User: The target is glucosamine 6-phosphate N-acetyltransferase from Aphanomyces.

Target sequence: MVVTWQFAGALSDLSVTTLYEIMQLRAKVFIVEQACVYLDLDGYDKACVHVIGTSATGGDAKIVAYARVLPPHTKGNSQQVPMIGRVVVAPEARGQGLASELMVKAMDVCTERWPQGGIAISAQVHLESFYSRLGFHTTSAEPYDDDGIMHIDMHRP

Starting minibinder: MTELEREIKEAVKELLELAEEKGEIGNFEFDDMNSLMNIIYLGPEKMDEEGLQAALKVVSKNISEFSEEVNEKHERIKELLEELIEERRRR

Computed backbone of the complex, before any changes:
């Protein structure tokens, strides 16, 4: 599968159609597939960097991978480094190593824009090994419940 | 939740616990792990056939990176998922 990567530095840089597709993909995976009733549109999307992977393999271009990068301080003073979140791969694009490629693209945004201090994530606990292979290590003492799914905090220098 | 559905959920928990004990949890791909975790979080009783088929695909892979014991757990779950899918199609 050939994926074209795009980056949008703010929500206002997205077409209405692209925004809809991003939110549709997030809702399909995080709310429907993961059976988690929560407010996915949490107010941080407006000023984040949107990392978007698009495939035209089926003729029409469609979004197959997405992540958001929250600049430092987006969540207040407690967030000193950029955070990657909302990491998602569309069902039809799974099994092709796309999640790793997506993370590399998001990490490149972080290191290019904010080269000091590293990168933080709040990761679902069952994905710890995946993020560890990308250089993240767990910083939280115990897993915590985040909207019904256990999470850990991780940091990559 | 039926007994079959309960057995599937418990078998997936046992697979993941054993894989962790053997240091093999990292052999699951990102998407494959998420498909299995849907069984834990959503539960088989609330999953549609598409979700069950995704989990079935994961446990049906010929996975040379896993120990024999972990692969036996894959085979058990495969049998249970096939049974559940077939049972629902007969309804």

Model: All structures and binding effects here are predicted rather than measured, and may be mistaken.

User: The first step changes binder Met33, which rests against target His126 and Leu127 from helix 2, to His. Is predicted binding stronger or weaker?

Model: Much weaker. No reliable bound structure emerges, perhaps because a polar ring replaces methionine's flexible, greasy chain poorly. The starting design remains the template.

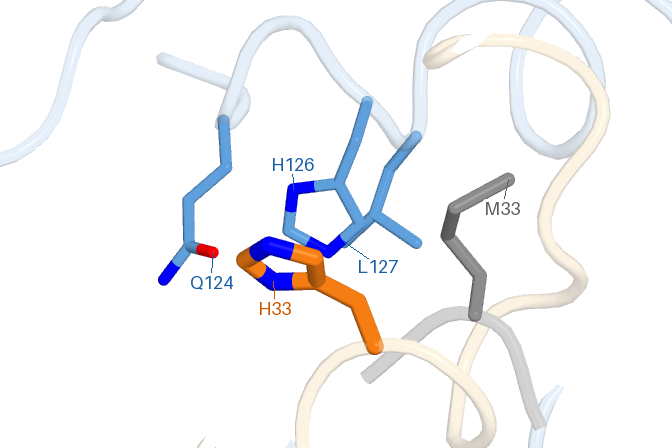
Met33 to His, with the old side chain gray, the new one orange, and target Gln124, His126 and Leu127 blue. Dashes in these pictures mark polar contacts in a single prediction; the text goes by what most predictions agree on, which may be fewer bonds.

User: In helix 2, Phe30 nestles among target Val87, Ala99, Leu127 and Phe130, while Leu42 meets target Ala35. How do Phe30 to Tyr and Leu42 to Phe affect the computed favourability of binding?

Model: It drops sharply, and the binder's placement becomes uncertain. Burying a hydroxyl in that hydrophobic pocket may be costly, but either substitution could be responsible.

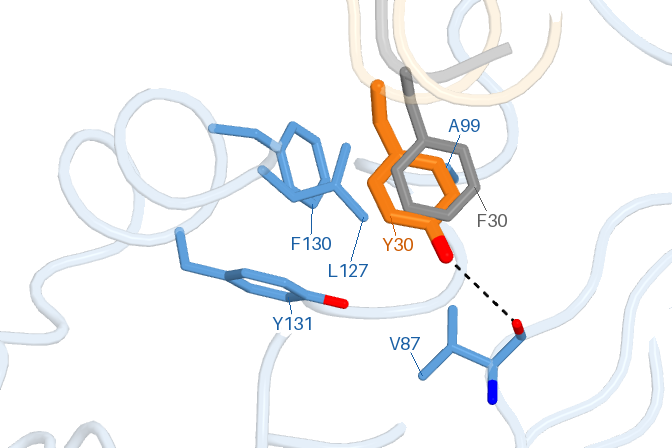
Phe30 to Tyr among target Val87, Ala99, Leu127 and Phe130.

User: Does Met33 to Phe, beside target His126 and Leu127, reduce predicted affinity?

Model: Yes, greatly. There is no dependable complex to inspect, but hydrophobicity alone seems insufficient here.

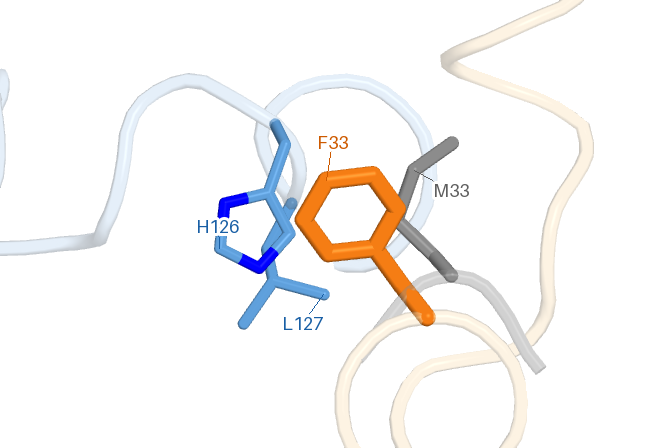
Met33 to Phe beside target His126 and Leu127.

User: Asn38 in helix 2 grazes target Glu33 and Gln34, and Gly51 in helix 3 has no lasting contact. Does Asn38 to Ala with Gly51 to Ser outperform the template?

Model: Yes, it is predicted to, and becomes the template. Ala38 settles against target Glu33, which Ser51 brushes. Binder Glu29 gains a salt bridge to target Arg133, Ser35 a hydrogen bond to target Arg94, and Leu42 contact with target Val32, though Asn34 loses its hydrogen bond to target His126. The smaller alanine may let the helix seat better, but neither substitution is tested alone.

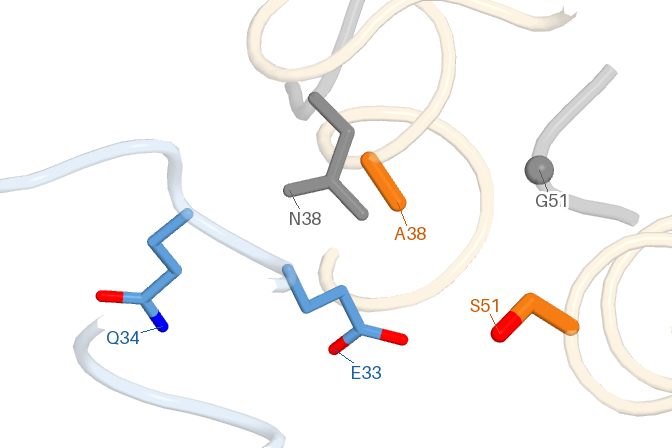
Asn38 to Ala and Gly51 to Ser near target Glu33 and Gln34.

User: Binder Phe30 fills the pocket, while neighbouring Asp31 touches target Arg94 and hydrogen-bonds to the backbone of target Gly95. Would ordering Phe30 to Val with Asp31 to Met give me a better binder?

Model: No, a worse one is predicted. Val30 reaches only target Leu127 and Phe130. Met31 lies against target Val88, Val89 and Arg94 without the backbone bond, and two links to target Arg133 disappear. An underfilled pocket and lost polar contacts could both matter.

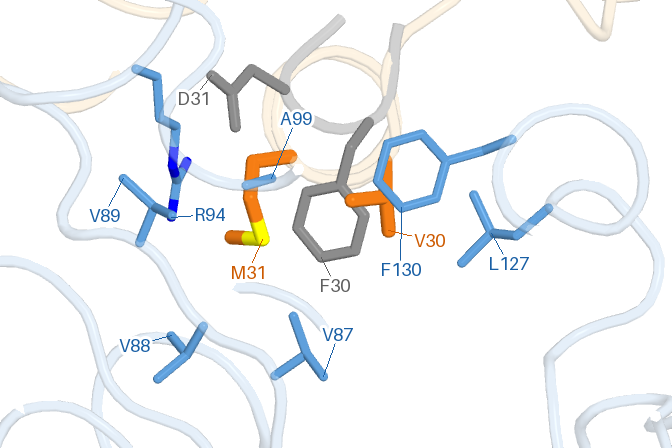
Phe30 to Val and Asp31 to Met near target Val89, Arg94, Leu127 and Phe130.

User: Ala54 in helix 3 touches target Pro91. Is Ala54 to Ser, with Asp31 to Lys at the target Gly95 contact, likely to make the binder stickier?

Model: No, likely far less sticky, with no trustworthy pose. Lysine cannot accept a hydrogen bond as aspartate does and may repel target Arg94, though serine could contribute too.

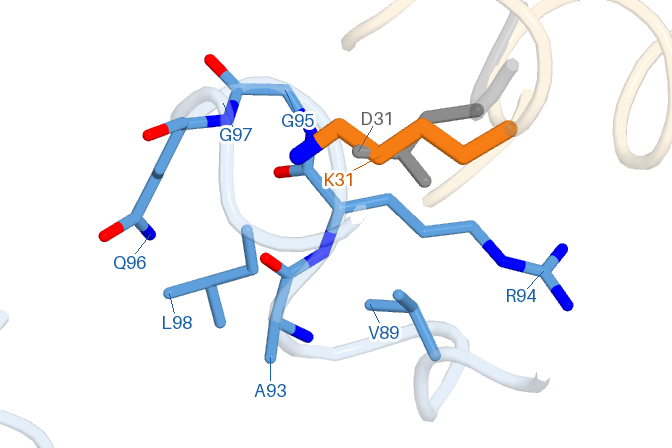
Asp31 to Lys, laid onto the earlier design's pose, near target Arg94 and Gly95.

User: With Met33 to Lys, again at target His126 and Leu127, is modelled binding stronger or weaker?

Model: Far weaker, and the binding mode is unresolved. Lysine is flexible like methionine, but its charge probably suits this patch poorly.

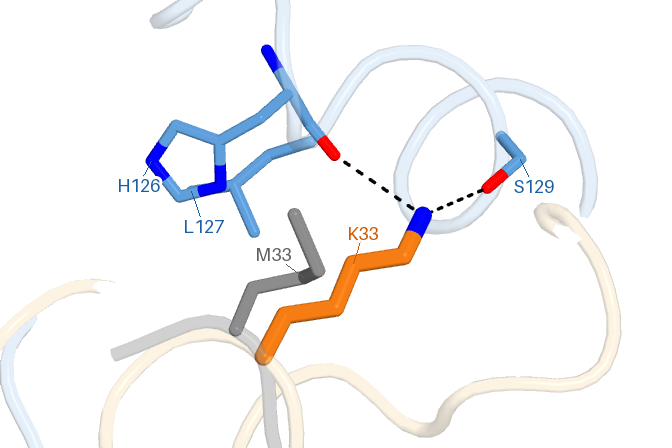
Met33 to Lys near target His126, Leu127 and Ser129.

User: Ser35 in helix 2 hydrogen-bonds to target Arg94, and Lys57 in helix 3 to that residue's backbone. How do Ser35 to Ala and Lys57 to Arg affect predicted favourability?

Model: It goes down. Ala35 only skims target Arg94, while Arg57 bonds to the backbone of target Pro91 instead. Losing both bonds to Arg94 is a plausible cause.

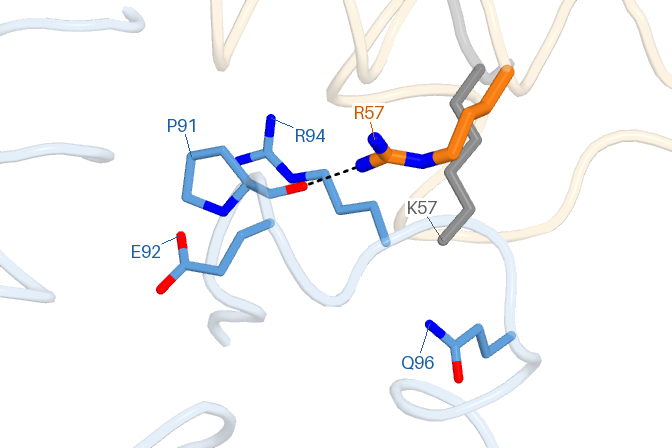
Lys57 to Arg near target Pro91 and Arg94.

User: Do Phe30 to Asn, in the pocket, and Lys57 to His, at target Arg94's backbone, reduce expected affinity?

Model: Yes, severely. No convincing complex forms. A small polar amide probably suits the pocket badly, although histidine's share is unknown.

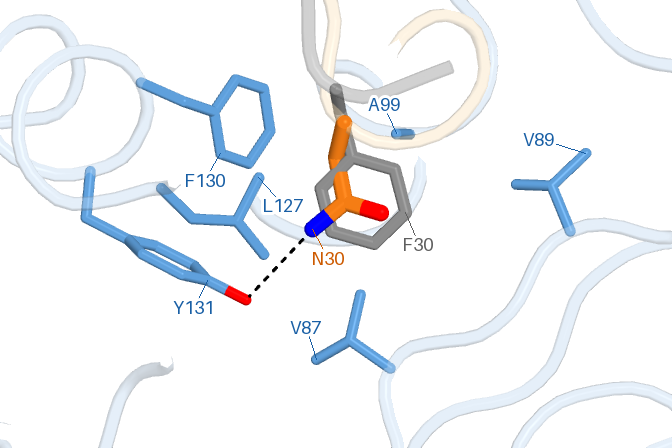
Phe30 to Asn among target Val87, Ala99, Leu127 and Phe130.

User: Met37 in helix 2 leans on target His126. Does Met37 to Asn outperform the template?

Model: No, they are predicted to perform alike, so methionine stays. Asn37 hydrogen-bonds to the same histidine, perhaps offsetting the lost packing.

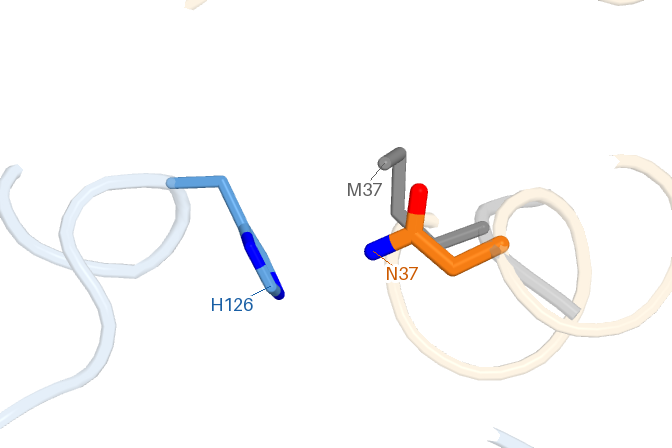
Met37 to Asn beside target His126.

User: In helix 2, Asn34 lightly brushes target Val29, Glu33, Gln34, Arg94 and Leu127, and Tyr41 contacts target Gln34 and His126. Would Asn34 to Thr with Tyr41 to Arg give me a better binder?

Model: Yes, by prediction, and both carry forward. Thr34 rests against target Arg94. Arg41 lies along target Gln34 and Ile149, hydrogen-bonding to the former's backbone. Binder Asp48 also pairs with target Lys28, and Ser51 bonds to target Glu33. These additions may explain the gain, which cannot be assigned to either substitution alone.

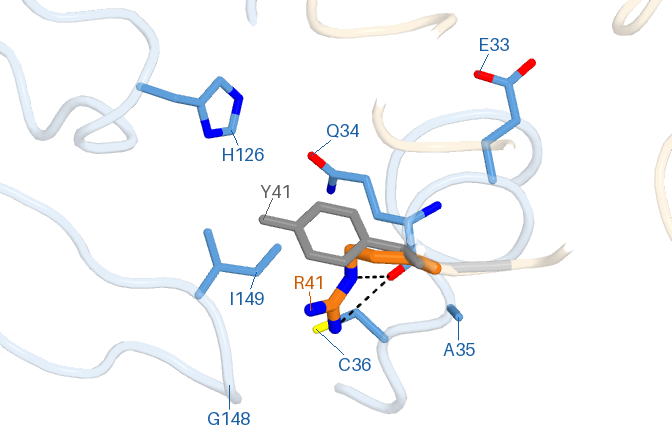
Tyr41 to Arg near target Gln34, His126 and Ile149.

User: Is Ala54 to Gly, trimming the contact with target Pro91, likely to make the binder stickier?

Model: Yes, likely stickier, and this becomes the template. Gly54 scarcely meets the proline, but binder Val58 now reaches target Arg94, Met37 regains target His126, and Lys57 moves its backbone bond from target Arg94 to Glu92. Removing the methyl may let helix 3 fit more closely.

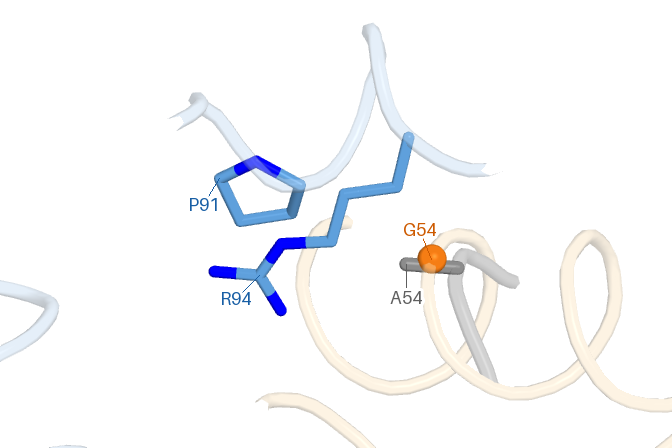
Ala54 to Gly near target Pro91 and Arg94.

User: Binder Ala38 and Leu42 both touch target Glu33, and Leu42 also target Val32. With Ala38 to Tyr and Leu42 to Tyr, is predicted binding stronger or weaker?

Model: Much weaker. Both keep their partners and Tyr42 adds target Ala35, while binder Asp31 loses target Val89. The contacts do not explain so large a drop.

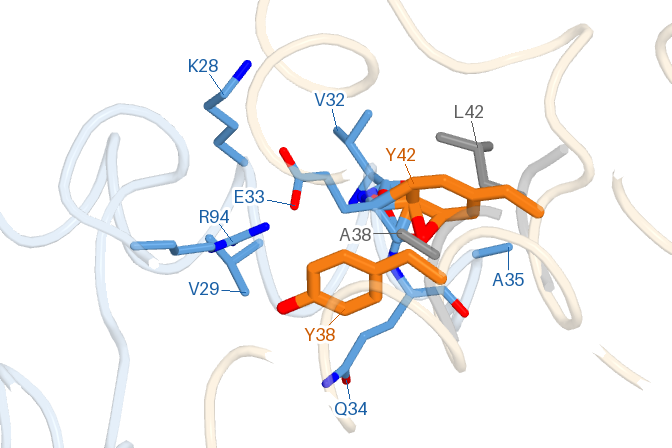
Ala38 to Tyr and Leu42 to Tyr near target Val32, Glu33 and Ala35.

User: Binder loop residue Asp48 forms a salt bridge with target Lys28, and Gly54 grazes target Pro91. How do Asp48 to Asn and Gly54 to Asn affect computed favourability?

Model: It falls steeply. Asn48 has no stable partner, Asn54 presses on the proline, and binder Glu50 loses salt bridges to target Lys28 and Lys62. Lost charge pairing and added bulk may both count.

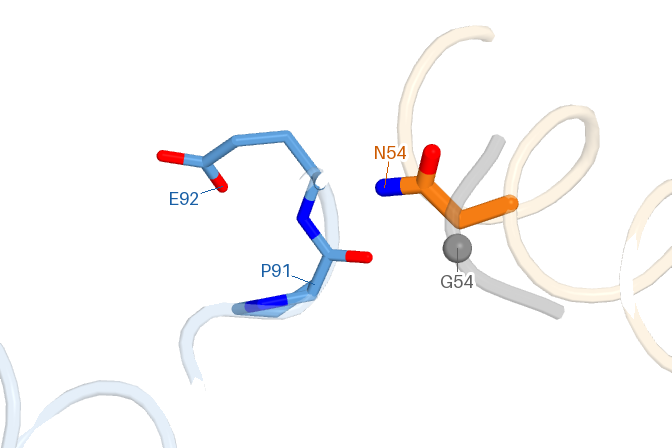
Gly54 to Asn near target Pro91 and Glu92.

User: Does Phe30 to Met, among target Val87, Ala99, Leu127 and Phe130, reduce predicted affinity?

Model: No, it stays about level, and the template is unchanged. Methionine touches all four, suggesting the pocket does not need an aromatic ring.

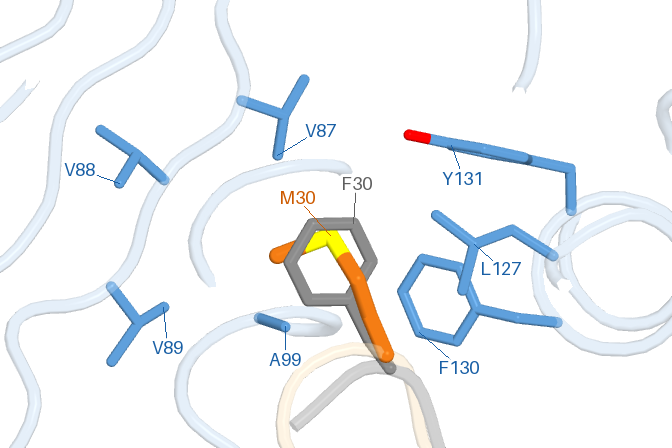
Phe30 to Met among target Val87, Ala99, Leu127 and Phe130.

User: Does Phe30 to Leu, in that same pocket, outperform the template?

Model: Yes, in the predictions, and it is kept. Leucine retains all four partners, binder Glu29 gains a hydrogen bond to target Ser100, and Lys57 trades its bond to target Glu92 for packing. The compact branched chain may fit more comfortably while still spanning the pocket.

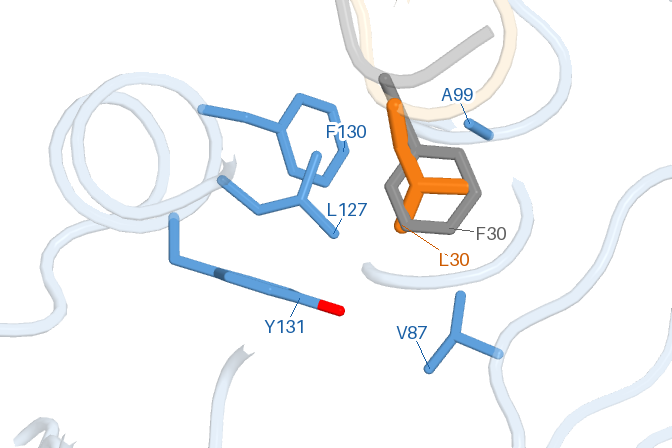
Phe30 to Leu among target Val87, Ala99, Leu127 and Phe130.

User: This step takes Leu30, with those four partners, to Tyr. Would ordering it give me a better binder?

Model: No, expect a worse one. Tyrosine keeps the partners and hydrogen-bonds to the backbone of target Val87, but binder Glu29 loses target Ser100. The new bond probably fails to repay the cost of burying a larger, more polar group.

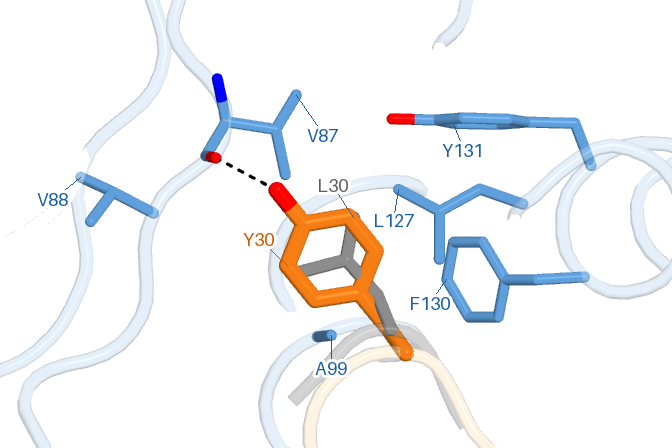
Leu30 to Tyr among target Val87, Ala99, Leu127 and Phe130.

User: Which design ranks best, and what does this target want?

Model: The best combines Phe30 to Leu, Asn34 to Thr, Asn38 to Ala, Tyr41 to Arg, Gly51 to Ser and Ala54 to Gly. It is predicted to bind far better than the start, with a confidently modelled interface.

Final sequence: MTELEREIKEAVKELLELAEEKGEIGNFELDDMTSLMAIIRLGPEKMDEESLQGALKVVSKNISEFSEEVNEKHERIKELLEELIEERRRR

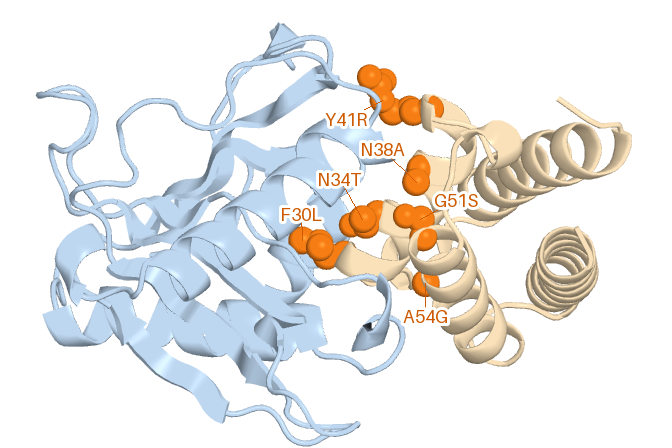
The final complex, with the target pale blue, the binder pale orange and side chains that differ from the start as orange spheres.

The predictions favour a nonpolar side chain at binder position 30, in the target's Val87, Ala99, Leu127 and Phe130 pocket: leucine leads, phenylalanine and methionine follow. At position 33, against target His126 and Leu127, they strongly prefer methionine to histidine, phenylalanine or lysine.

Around this core, they favour polar links from binder to target: Glu29 to Arg133 and Ser100, Asp31 to the Gly95 backbone, Ser35 to Arg94, Arg41 to the Gln34 backbone, Asp48 and Glu50 to Lys28, and Ser51 to Glu33. Binder positions 34, 38 and 54 fare best with small residues.

They argue against polar or undersized residues at 30, lysine at 31, tyrosines at 38 and 42, bulk at 54, and losing the charge at 48, although much of that evidence comes from paired substitutions.